The surface this binder covers on the Lentisphaerota DNA-deoxyinosine glycosylase is mostly loops, rich in alanine and proline and bordered by short stretches of helix. The binder is a helical miniprotein of 89 residues.

Target sequence: MVLVTHAFQPVYDADSRILILGTMPSPQSVKHGFYYSHPQNRFWPLLSALFHEPLPQTPEEKTALVLKHHLALWDVLAQCEINGAADASIRKPVPNDFTRVLHDTRIERIYTTGKAAHTLFQKHIASVIGRNAIYLPSTSPANQALYPWEKLLAAWQALLA

Starting binder: DLQWLFDDAGHQLFLIRIILSGFEEYRDTPQYKKLYRMFQDIAAYYEEVKAGGRPTAAQIRRLYRQIADWMRAYDPFEADVARARAAAQ

The predicted pose of the binder on its target:
């Protein structure tokens, strides 16, 4: 039995209008100290392209880009337990509590990036807060075959709507 | 760096577990069983690579191909479930 715990604080301010949720940071993002910081993750290049910003390098620059464009970043899952390598079950999922973020912001749209985040949000969170999330394809390098850059960029245009 | 790509593949298996847990009521359907078997094959290969030490580029490419194949198989299953849920309302 392995306990998995979320490593980062949410990124938002009072003017955030769009919340972007993954599932939980990857080990490489934790190692590099910020959301989506795996060197081959396309999240930051994608936001740079969508908002016409220089590619941010540091956590401070990434935070500034997010807040400048009235976004918020977090993830769906606070912790869970994993049983055995061949067992697909996830035990004791603990979603993050969105009460404070939703109270302290003007979030009008919620996006989940990736199928896991979307599945968890719709199953455990949507009915509790009375709001649905809109699906966006994952920016992970593992999704490049299904979503090459142009297709990924086209799908993420929804963020600008 | 091959090690961080391998670590990312492990994270994708974690995410696939989460996806499958969201559809357990469909566990007896042929489509779910296929997705579950595909997951088990990827997980077994991941553990084989992990036990063998440093991952090679070929092993990484196979893991990423298998993960992409899983995701490709998942899409029509999700669409079928969404239609079934809408029809039941």
């Amino acid at each position: 039995m392995v306990l998995v715990t979320h490593a980062f604080q949410p990124v938002y301010d009072a003017d955030s209008r769009i919340l972007i949720l993954g599932t939980m940071p990857s080990p490489q993002s934790v190692k590099h100290g910020f959301y989506y910081s795996h060197p081959q993750n396309r999240f930051w290049p994608l936001l740079s392209a969508l908002f016409h910003e220089p590619l941010p390098q540091t956590p401070e620059e990434k935070t500034a880009l997010v807040l400048k464009h009235h976004l918020a970043l977090w993830d769906v899952l606070a912790q869970c337990e994993i049983n055995g390598a061949a067992d697909a079950s996830i035990r004791k999922p603990v979603p993050n509590d969105f009460t404070r973020v939703l109270h302290d912001t003007r979030i009008e749209r919620i996006y989940t990036t990736g199928k896991a985040a979307h599945t968890l949000f719709q199953k455990h969170i949507a009915s509790v807060i009375g709001r649905n999330a809109i699906y966006l394809p994952s920016t992970s390098p593992a999704n490049q075959a299904l979503y090459p850059w142009e297709k990924l960029l086209a799908a993420w245009q929804a963020l600008l709507a | 760096d091959l090690q961080w790509l391998f670590d990312d593949a492990g994270h994708q298996l974690f995410l696939i577990r989460i996806i499958l847990s969201g559809f357990e009521e469909y566990r007896d359907t042929p489509q779910y069983k296929k997705l579950y078997r595909m997951f088990q094959d990827i997980a077994a290969y991941y553990e084989e690579v992990k036990a063998g030490g440093r991952p090679t580029a070929a092993q990484i490419r196979r893991l990423y191909r298998q993960i992409a194949d899983w995701m490709r198989a998942y899409d029509p299953f999700e669409a079928d479930v969404a239609r079934a849920r809408a029809a039941a309302q």

All structures and outcomes here are computed predictions, untested by experiment.

The binder's first helix supplies most of the interface, running from Trp4, beside the target's Gln28 and Pro39, to Ile18 and Ile19, against the target's Ala116. Its second helix meets the target loop around Ala85 and Ala88, and its third reaches the target's Pro141, Ala142 and Lys115. Each step mutates the current lead, initially this design.

Once L15E and Y64F are made, the binder is predicted to grip the target more tightly. In the first helix, Glu15 keeps the leucine's contacts with the target's Thr23 and Ala116 and adds a hydrogen bond to Thr23. In the third, Phe64 rests on the target's Pro141 and Ala142 as the tyrosine did. The new bond is a plausible cause, though the mutations are not separated. Both are carried forward.

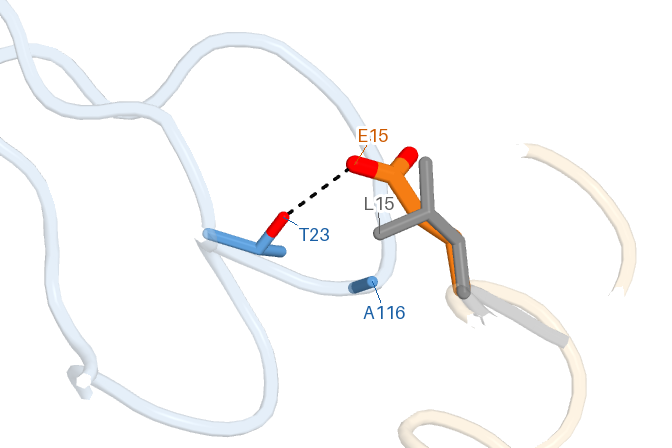
L15E, with the old side chain gray, the new one orange, and the target's Thr23 and Ala116 blue. Dashes in these pictures mark polar contacts in a single prediction; some don't hold up in repeat predictions, and the text doesn't count them.

L5A with F64V may render the binder far less potent than the current lead, by prediction. Leu5 lay against the target's Gln40 and Pro141, and Phe64 against its Pro141 and Ala142. Neither smaller replacement holds a steady contact, probably leaving the proline poorly covered, and the pair is dropped.

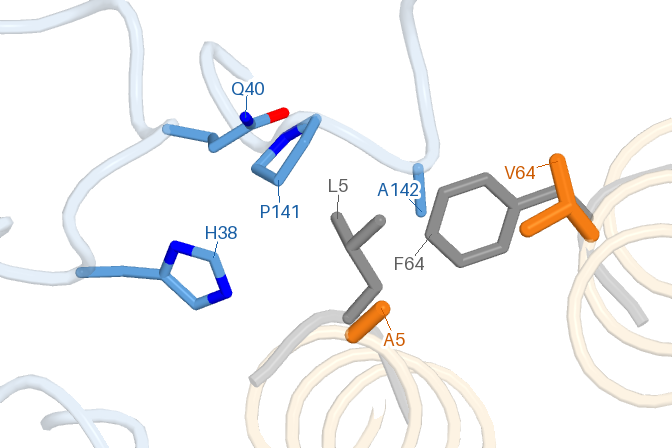
L5A and F64V beside the target's Gln40, Pro141 and Ala142.

Introducing D8N, E15F and F64L sharply lowers the predicted affinity. In the lead, Asp8 hydrogen-bonds to the target's Ser140 and Glu15 to its Thr23, and this step removes both carboxylates along with the binder's ring at 64. The variant cannot be placed reliably on the target, so there are no new contacts to apportion the blame.

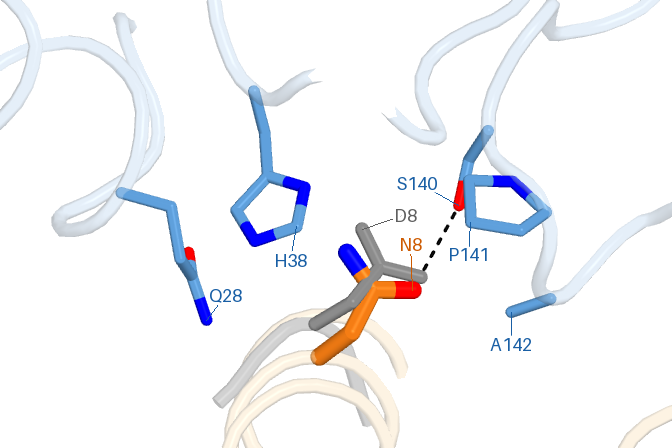
D8N near the target's His38, Ser140 and Pro141.

With D8E, E15A and G22F, the binder is expected to hold the target more loosely. Glu8 preserves the aspartate's contacts, and Phe22 settles on the target's Thr119 and Lys123, which glycine hardly reached. The likelier cost is Ala15, which gives up the target's Thr23 and only grazes its Ala116. The lead stands.

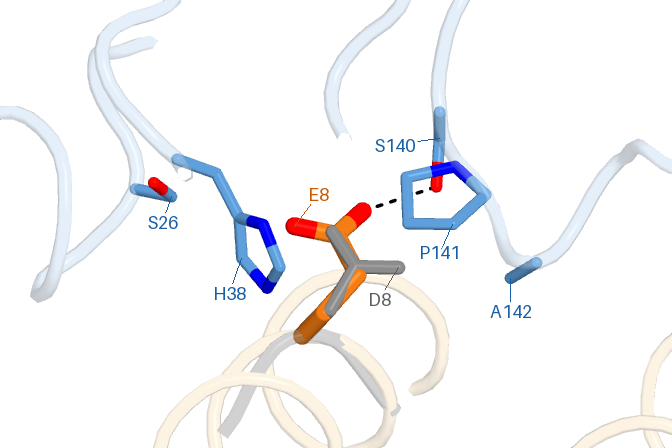
D8E with the target's Ser26, His38, Ser140 and Pro141.

D8T and E47D may make the binder less potent, according to the prediction. Thr8 still touches the target's Pro141 but loses the bond to its Ser140, while Asp47, in the second helix, loses the glutamate's steady contact with the target's Ala85. Both replacements may simply lack reach, and neither is kept.

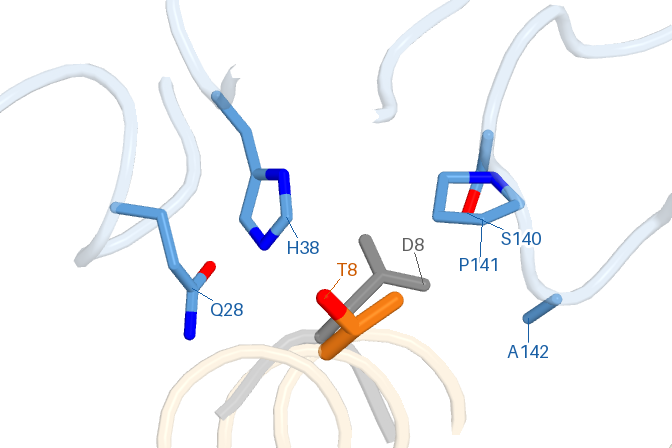
D8T near the target's His38, Ser140 and Pro141.

Introducing Q12R, E47K and F64R greatly reduces the computed affinity. Arg12 loses the glutamine's bond to the target's Ser140, and Lys47 scarcely meets the target's Ala85. Arg64 exchanges aromatic packing for a hydrogen bond to the backbone of the target's Pro141. So much added positive charge may sit poorly against these small, nonpolar side chains.

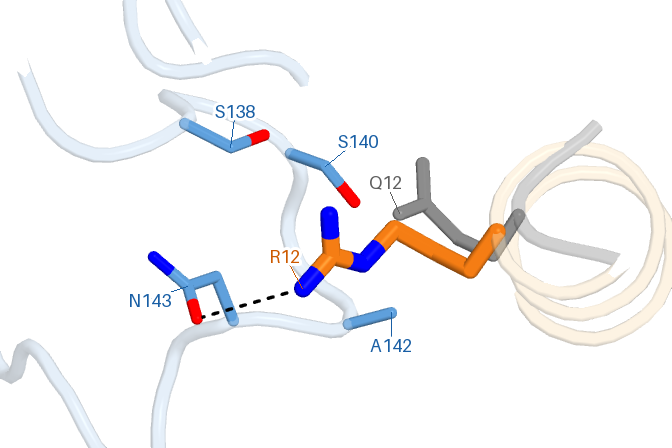
Q12R among the target's Ser138, Ser140, Ala142 and Asn143.

Once I18D and F23N are made, the modelled grip is much looser. Ile18 nestled among the target's Thr23, Ile90, Ala116 and Leu120; aspartate retains only Leu120, though it forms a salt bridge with the target's Arg91. Binder position 23 just brushes the target's Thr119 either way. The salt bridge apparently cannot repay the cost of putting a charge in a largely hydrophobic patch.

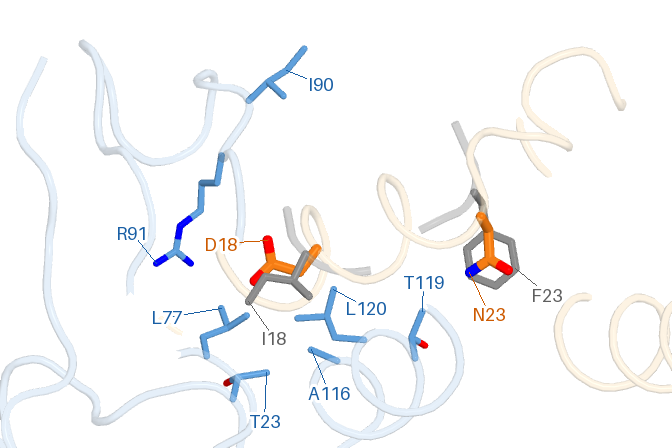
I18D and F23N with the target's Ile90, Arg91, Ala116, Thr119 and Leu120.

D7N with D8Y is predicted to leave the binder far less potent. Asn7 stays against the target's Gln28 but loses the hydrogen bond to it. Tyr8 lies on the target's His38 and Pro141 without bonding to Ser140, and the binder's Gln12 lets go of that serine too. A bulky ring may disrupt this small polar network.

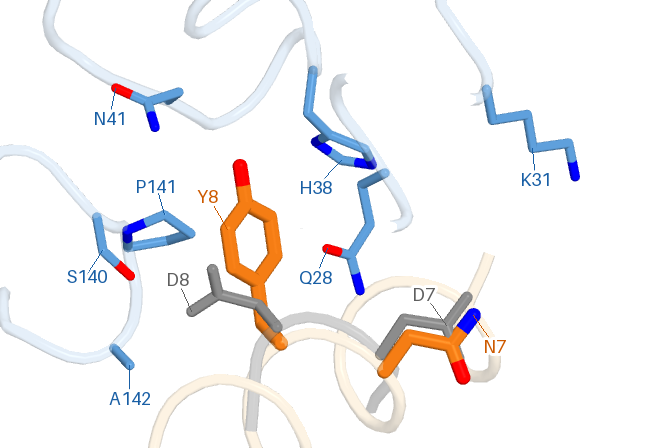
D7N and D8Y near the target's Gln28, His38, Ser140 and Pro141.

Introducing D7S and R17H cuts the expected affinity severely. Arg17, in the first helix, hydrogen-bonded to the target backbone at Asn83, Gly84, Ala85 and Asp87, a natural job for a long side chain rich in donors. The shorter histidine bonds only to the backbone of the target's Ala88. Ser7 also loses the bond to the target's Gln28, so both mutations may contribute.

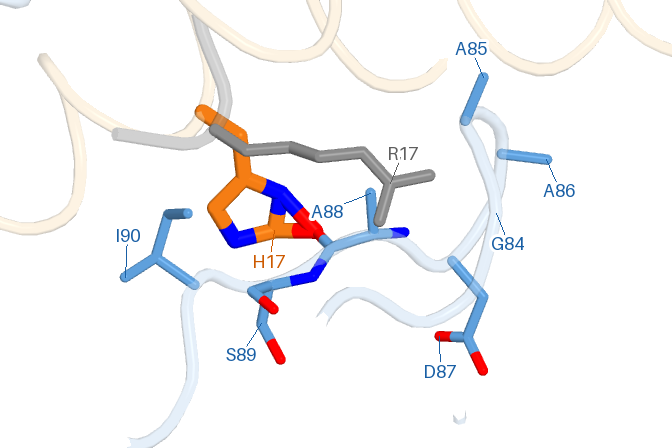
R17H against the target loop from Gly84 to Ile90.

With L5F, E15A and A68V in place, the predicted grip is looser than the current lead's. Phe5 keeps the target's Gln40 and Pro141 as partners, and Val68 keeps its Leu146. Ala15 again forfeits the bond to the target's Thr23, which strengthens the case for glutamate without isolating it.

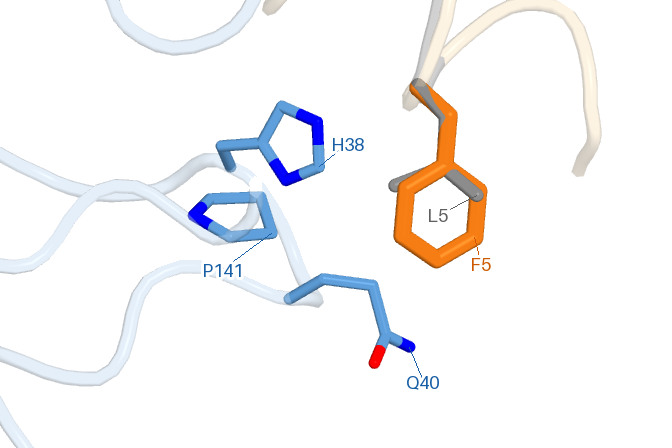
L5F beside the target's His38, Gln40 and Pro141.

A43V and E47W, both in the second helix, may render the binder less potent, as modelled. Val43 gains contact with the target's Ala86, and Trp47 stays on its Ala85. However, the binder's Arg17 and Tyr36 lose their bonds to the target backbone at Asn83 and Ala88, respectively. The extra bulk perhaps disturbs how that loop is seated.

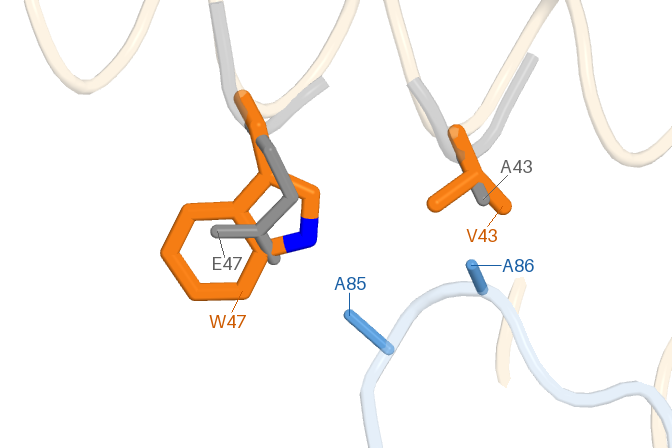
A43V and E47W next to the target's Ala85 and Ala86.

Introducing F39I and D75Y markedly lowers the predicted affinity. Phe39 covered the target's Asp87 and Ala88, whereas isoleucine reaches only Ala88. Binder position 75 remains marginal to the interface. Arg17 of the binder also loses packing against the target's Ala85 and Ile90, suggesting that the phenylalanine helps organize this corner.

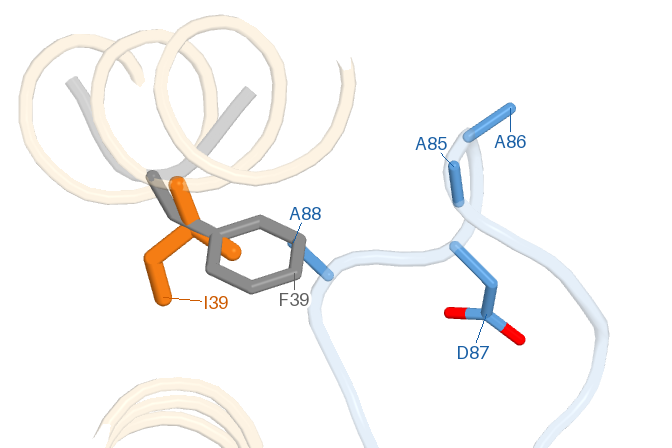
F39I alongside the target loop from Ala85 to Ala88.

Once Q12I and F39Y are made, the binder is expected to grip far more loosely. Ile12 touches the target's Ala142 but cannot hydrogen-bond to its Ser140. Tyr39 bonds to the backbone of the target's Ala85 while the binder's Arg17 loses its own bond there, so the new hydroxyl may compete with the arginine. The lead is unchanged.

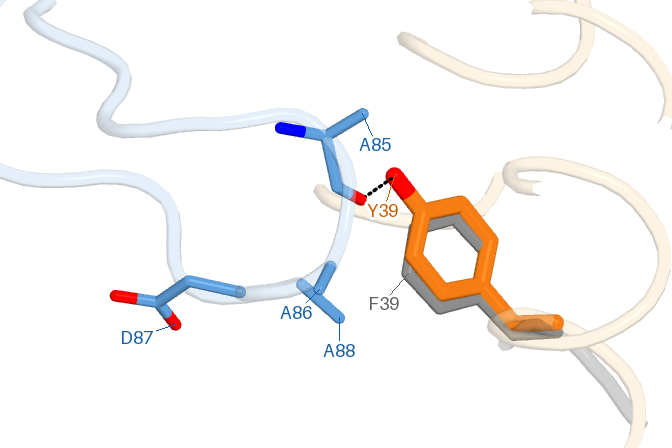
F39Y with the target's Ala85, Ala86, Asp87 and Ala88.

D8E with S21H may render the binder more potent than the current lead, by prediction. Glu8 keeps the bond to the target's Ser140 and the contact with its Pro141. Ser21 had hydrogen bonds to the target's Ile90 and Lys123; histidine instead lays its ring against Ile90. That packing may be the gain, but the contacts do not settle it. D8E appeared earlier in a losing combination, a reminder that a grouped result is no verdict on each member. Both mutations join the lead.

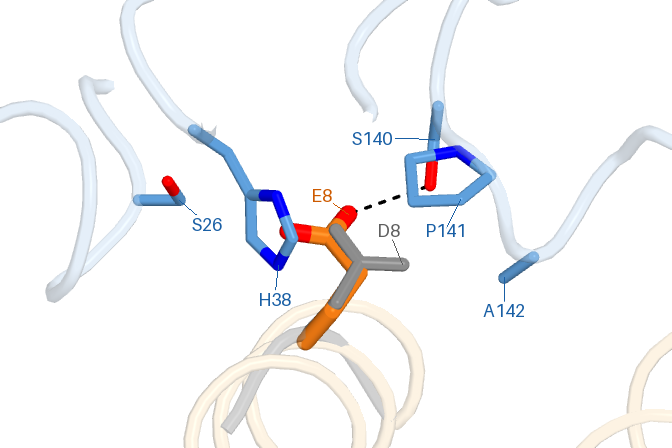
D8E near the target's His38, Ser140, Pro141 and Ala142.

Introducing W4D, H11D and R17K lowers the computed affinity. Asp4 bonds to the target's Gln28 but sheds the tryptophan's broad packing. Asp11 bonds to the target's Ser26, giving up the histidine's bond to the Met24 backbone and its contact with Pro27. Lys17 still bonds to the target loop, at Asn83, Gly84 and Asp87, so the aspartates seem the likelier liability. None is kept.

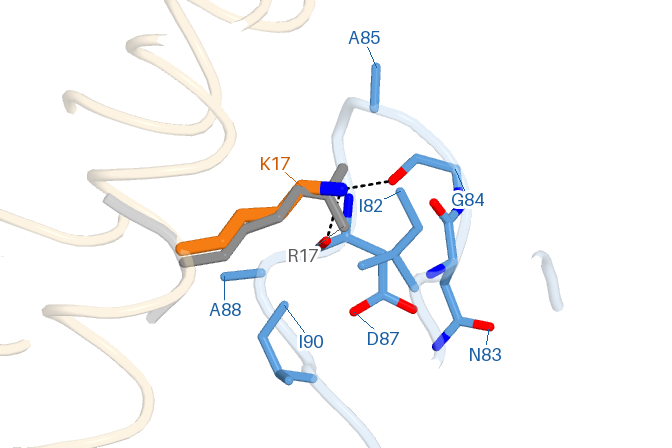
R17K with the target's Asn83, Gly84, Ala85, Asp87 and Ile90.

With Q12H and A68I, the modelled hold is far looser. In this lead Gln12 only touches the target's Ala142, and histidine adds a bond to its Ser140. Ile68 loses the alanine's contact with the target's Leu146, while the binder's Trp4 loses packing on the target's His32 and Pro39 and its backbone bond to His38. The larger side chains may shift the binder as a whole.

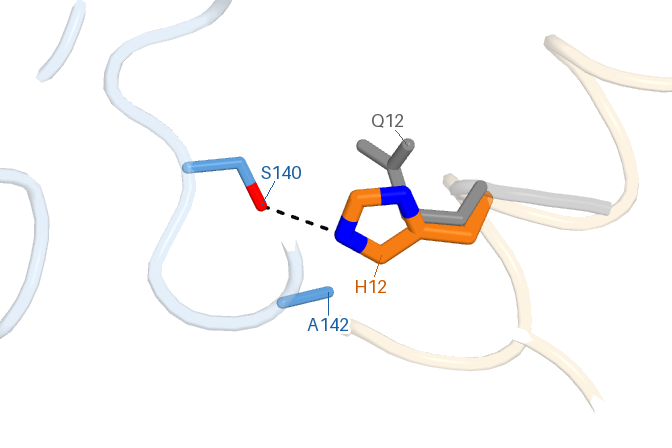
Q12H beside the target's Ser140 and Ala142.

W4L, F23Y and Y74F are predicted to make the binder more potent. Leu4 covers less than tryptophan did but retains the target's Gln28 and Pro39 and the backbone bond to its His38. Tyr23 stays on the target's Thr119, and Phe74 on its Lys115. Elsewhere, the binder's Asp7 and His21 gain packing against the target's Gln28 and Pro93, respectively. These modest changes do not clearly explain the improvement. All three mutations are carried forward.

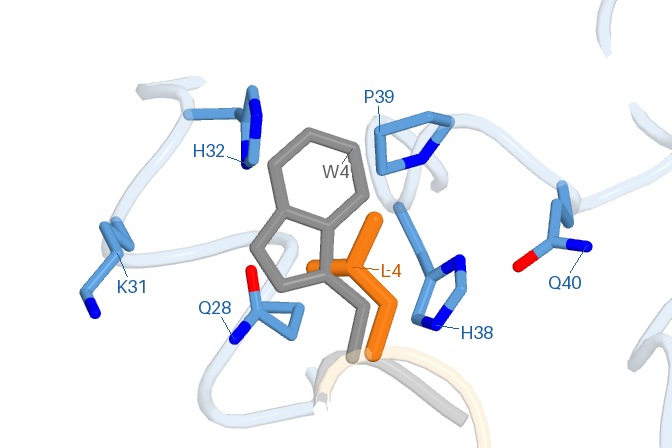
W4L among the target's Gln28, His32, His38 and Pro39.

Introducing E8R and Q12L steeply lowers the expected affinity. Arg8 still bonds to the target's Ser140 but leaves its Pro141, as does the binder's Leu5. Leu12 cannot make the bond to that serine which Gln12 shows in this lead. A new salt bridge from the binder's Glu24 to the target's Lys123 evidently does not compensate, and the pair is dropped.

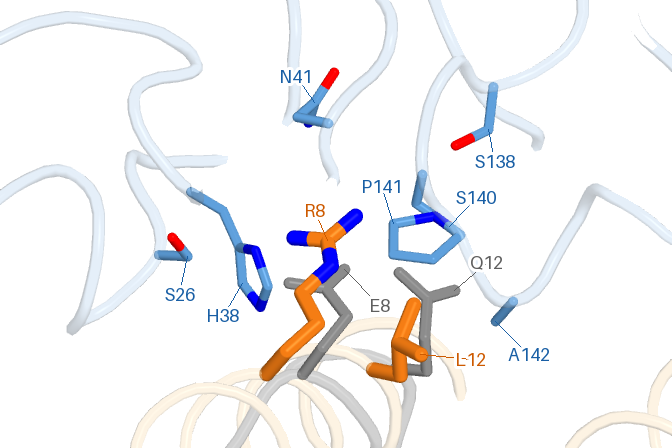
E8R and Q12L around the target's Ser140, Pro141 and Ala142.

The best design therefore carries W4L, D8E, L15E, S21H, F23Y, Y64F and Y74F. It is predicted to bind far better than the starting design, with a confidently modelled interface.

Final binder: DLQLLFDEAGHQLFEIRIILHGYEEYRDTPQYKKLYRMFQDIAAYYEEVKAGGRPTAAQIRRLFRQIADWMRAFDPFEADVARARAAAQ

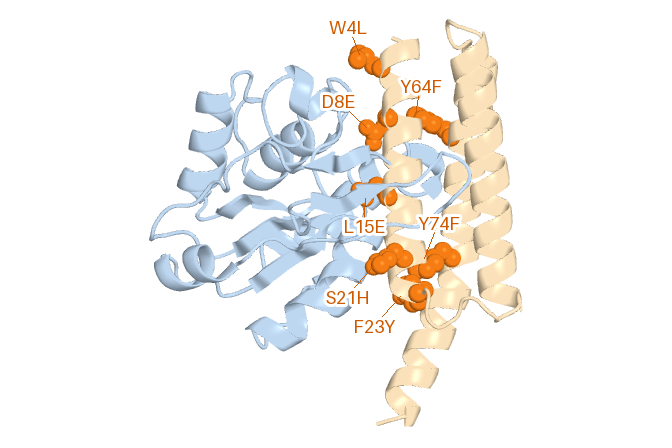
The final complex, with the target pale blue, the binder pale orange, and side chains that differ from the start as orange spheres.

The predictions favor a binder whose first helix combines well-placed hydrogen bonds with compact hydrophobic packing, although each preference is inferred from mutations made in groups. On that helix, they favor Arg17 for the target backbone around Gly84 and Ala85, Ile18 for the target's hydrophobic patch at Ile90, Ala116 and Leu120, and Glu15 for its Thr23. An acidic residue at binder position 8 and glutamine at 12 suit the target's Ser140, while Asp7 and His11 serve the target's Gln28 and Met24 backbone. Around these, the favored binder has leucines at 4 and 5, histidine at 21, glutamate at 47, and phenylalanines at 39 and 64 to cover the target's Ala88 and Ala142.

The same predictions argue against a charge at binder position 18, small side chains at 5, 15 or 64, replacing Gln12 or Phe39, and added bulk at 43, 47 or 68. Above all, they disfavor gaining a new hydrogen bond or salt bridge at the expense of existing hydrophobic packing against this target.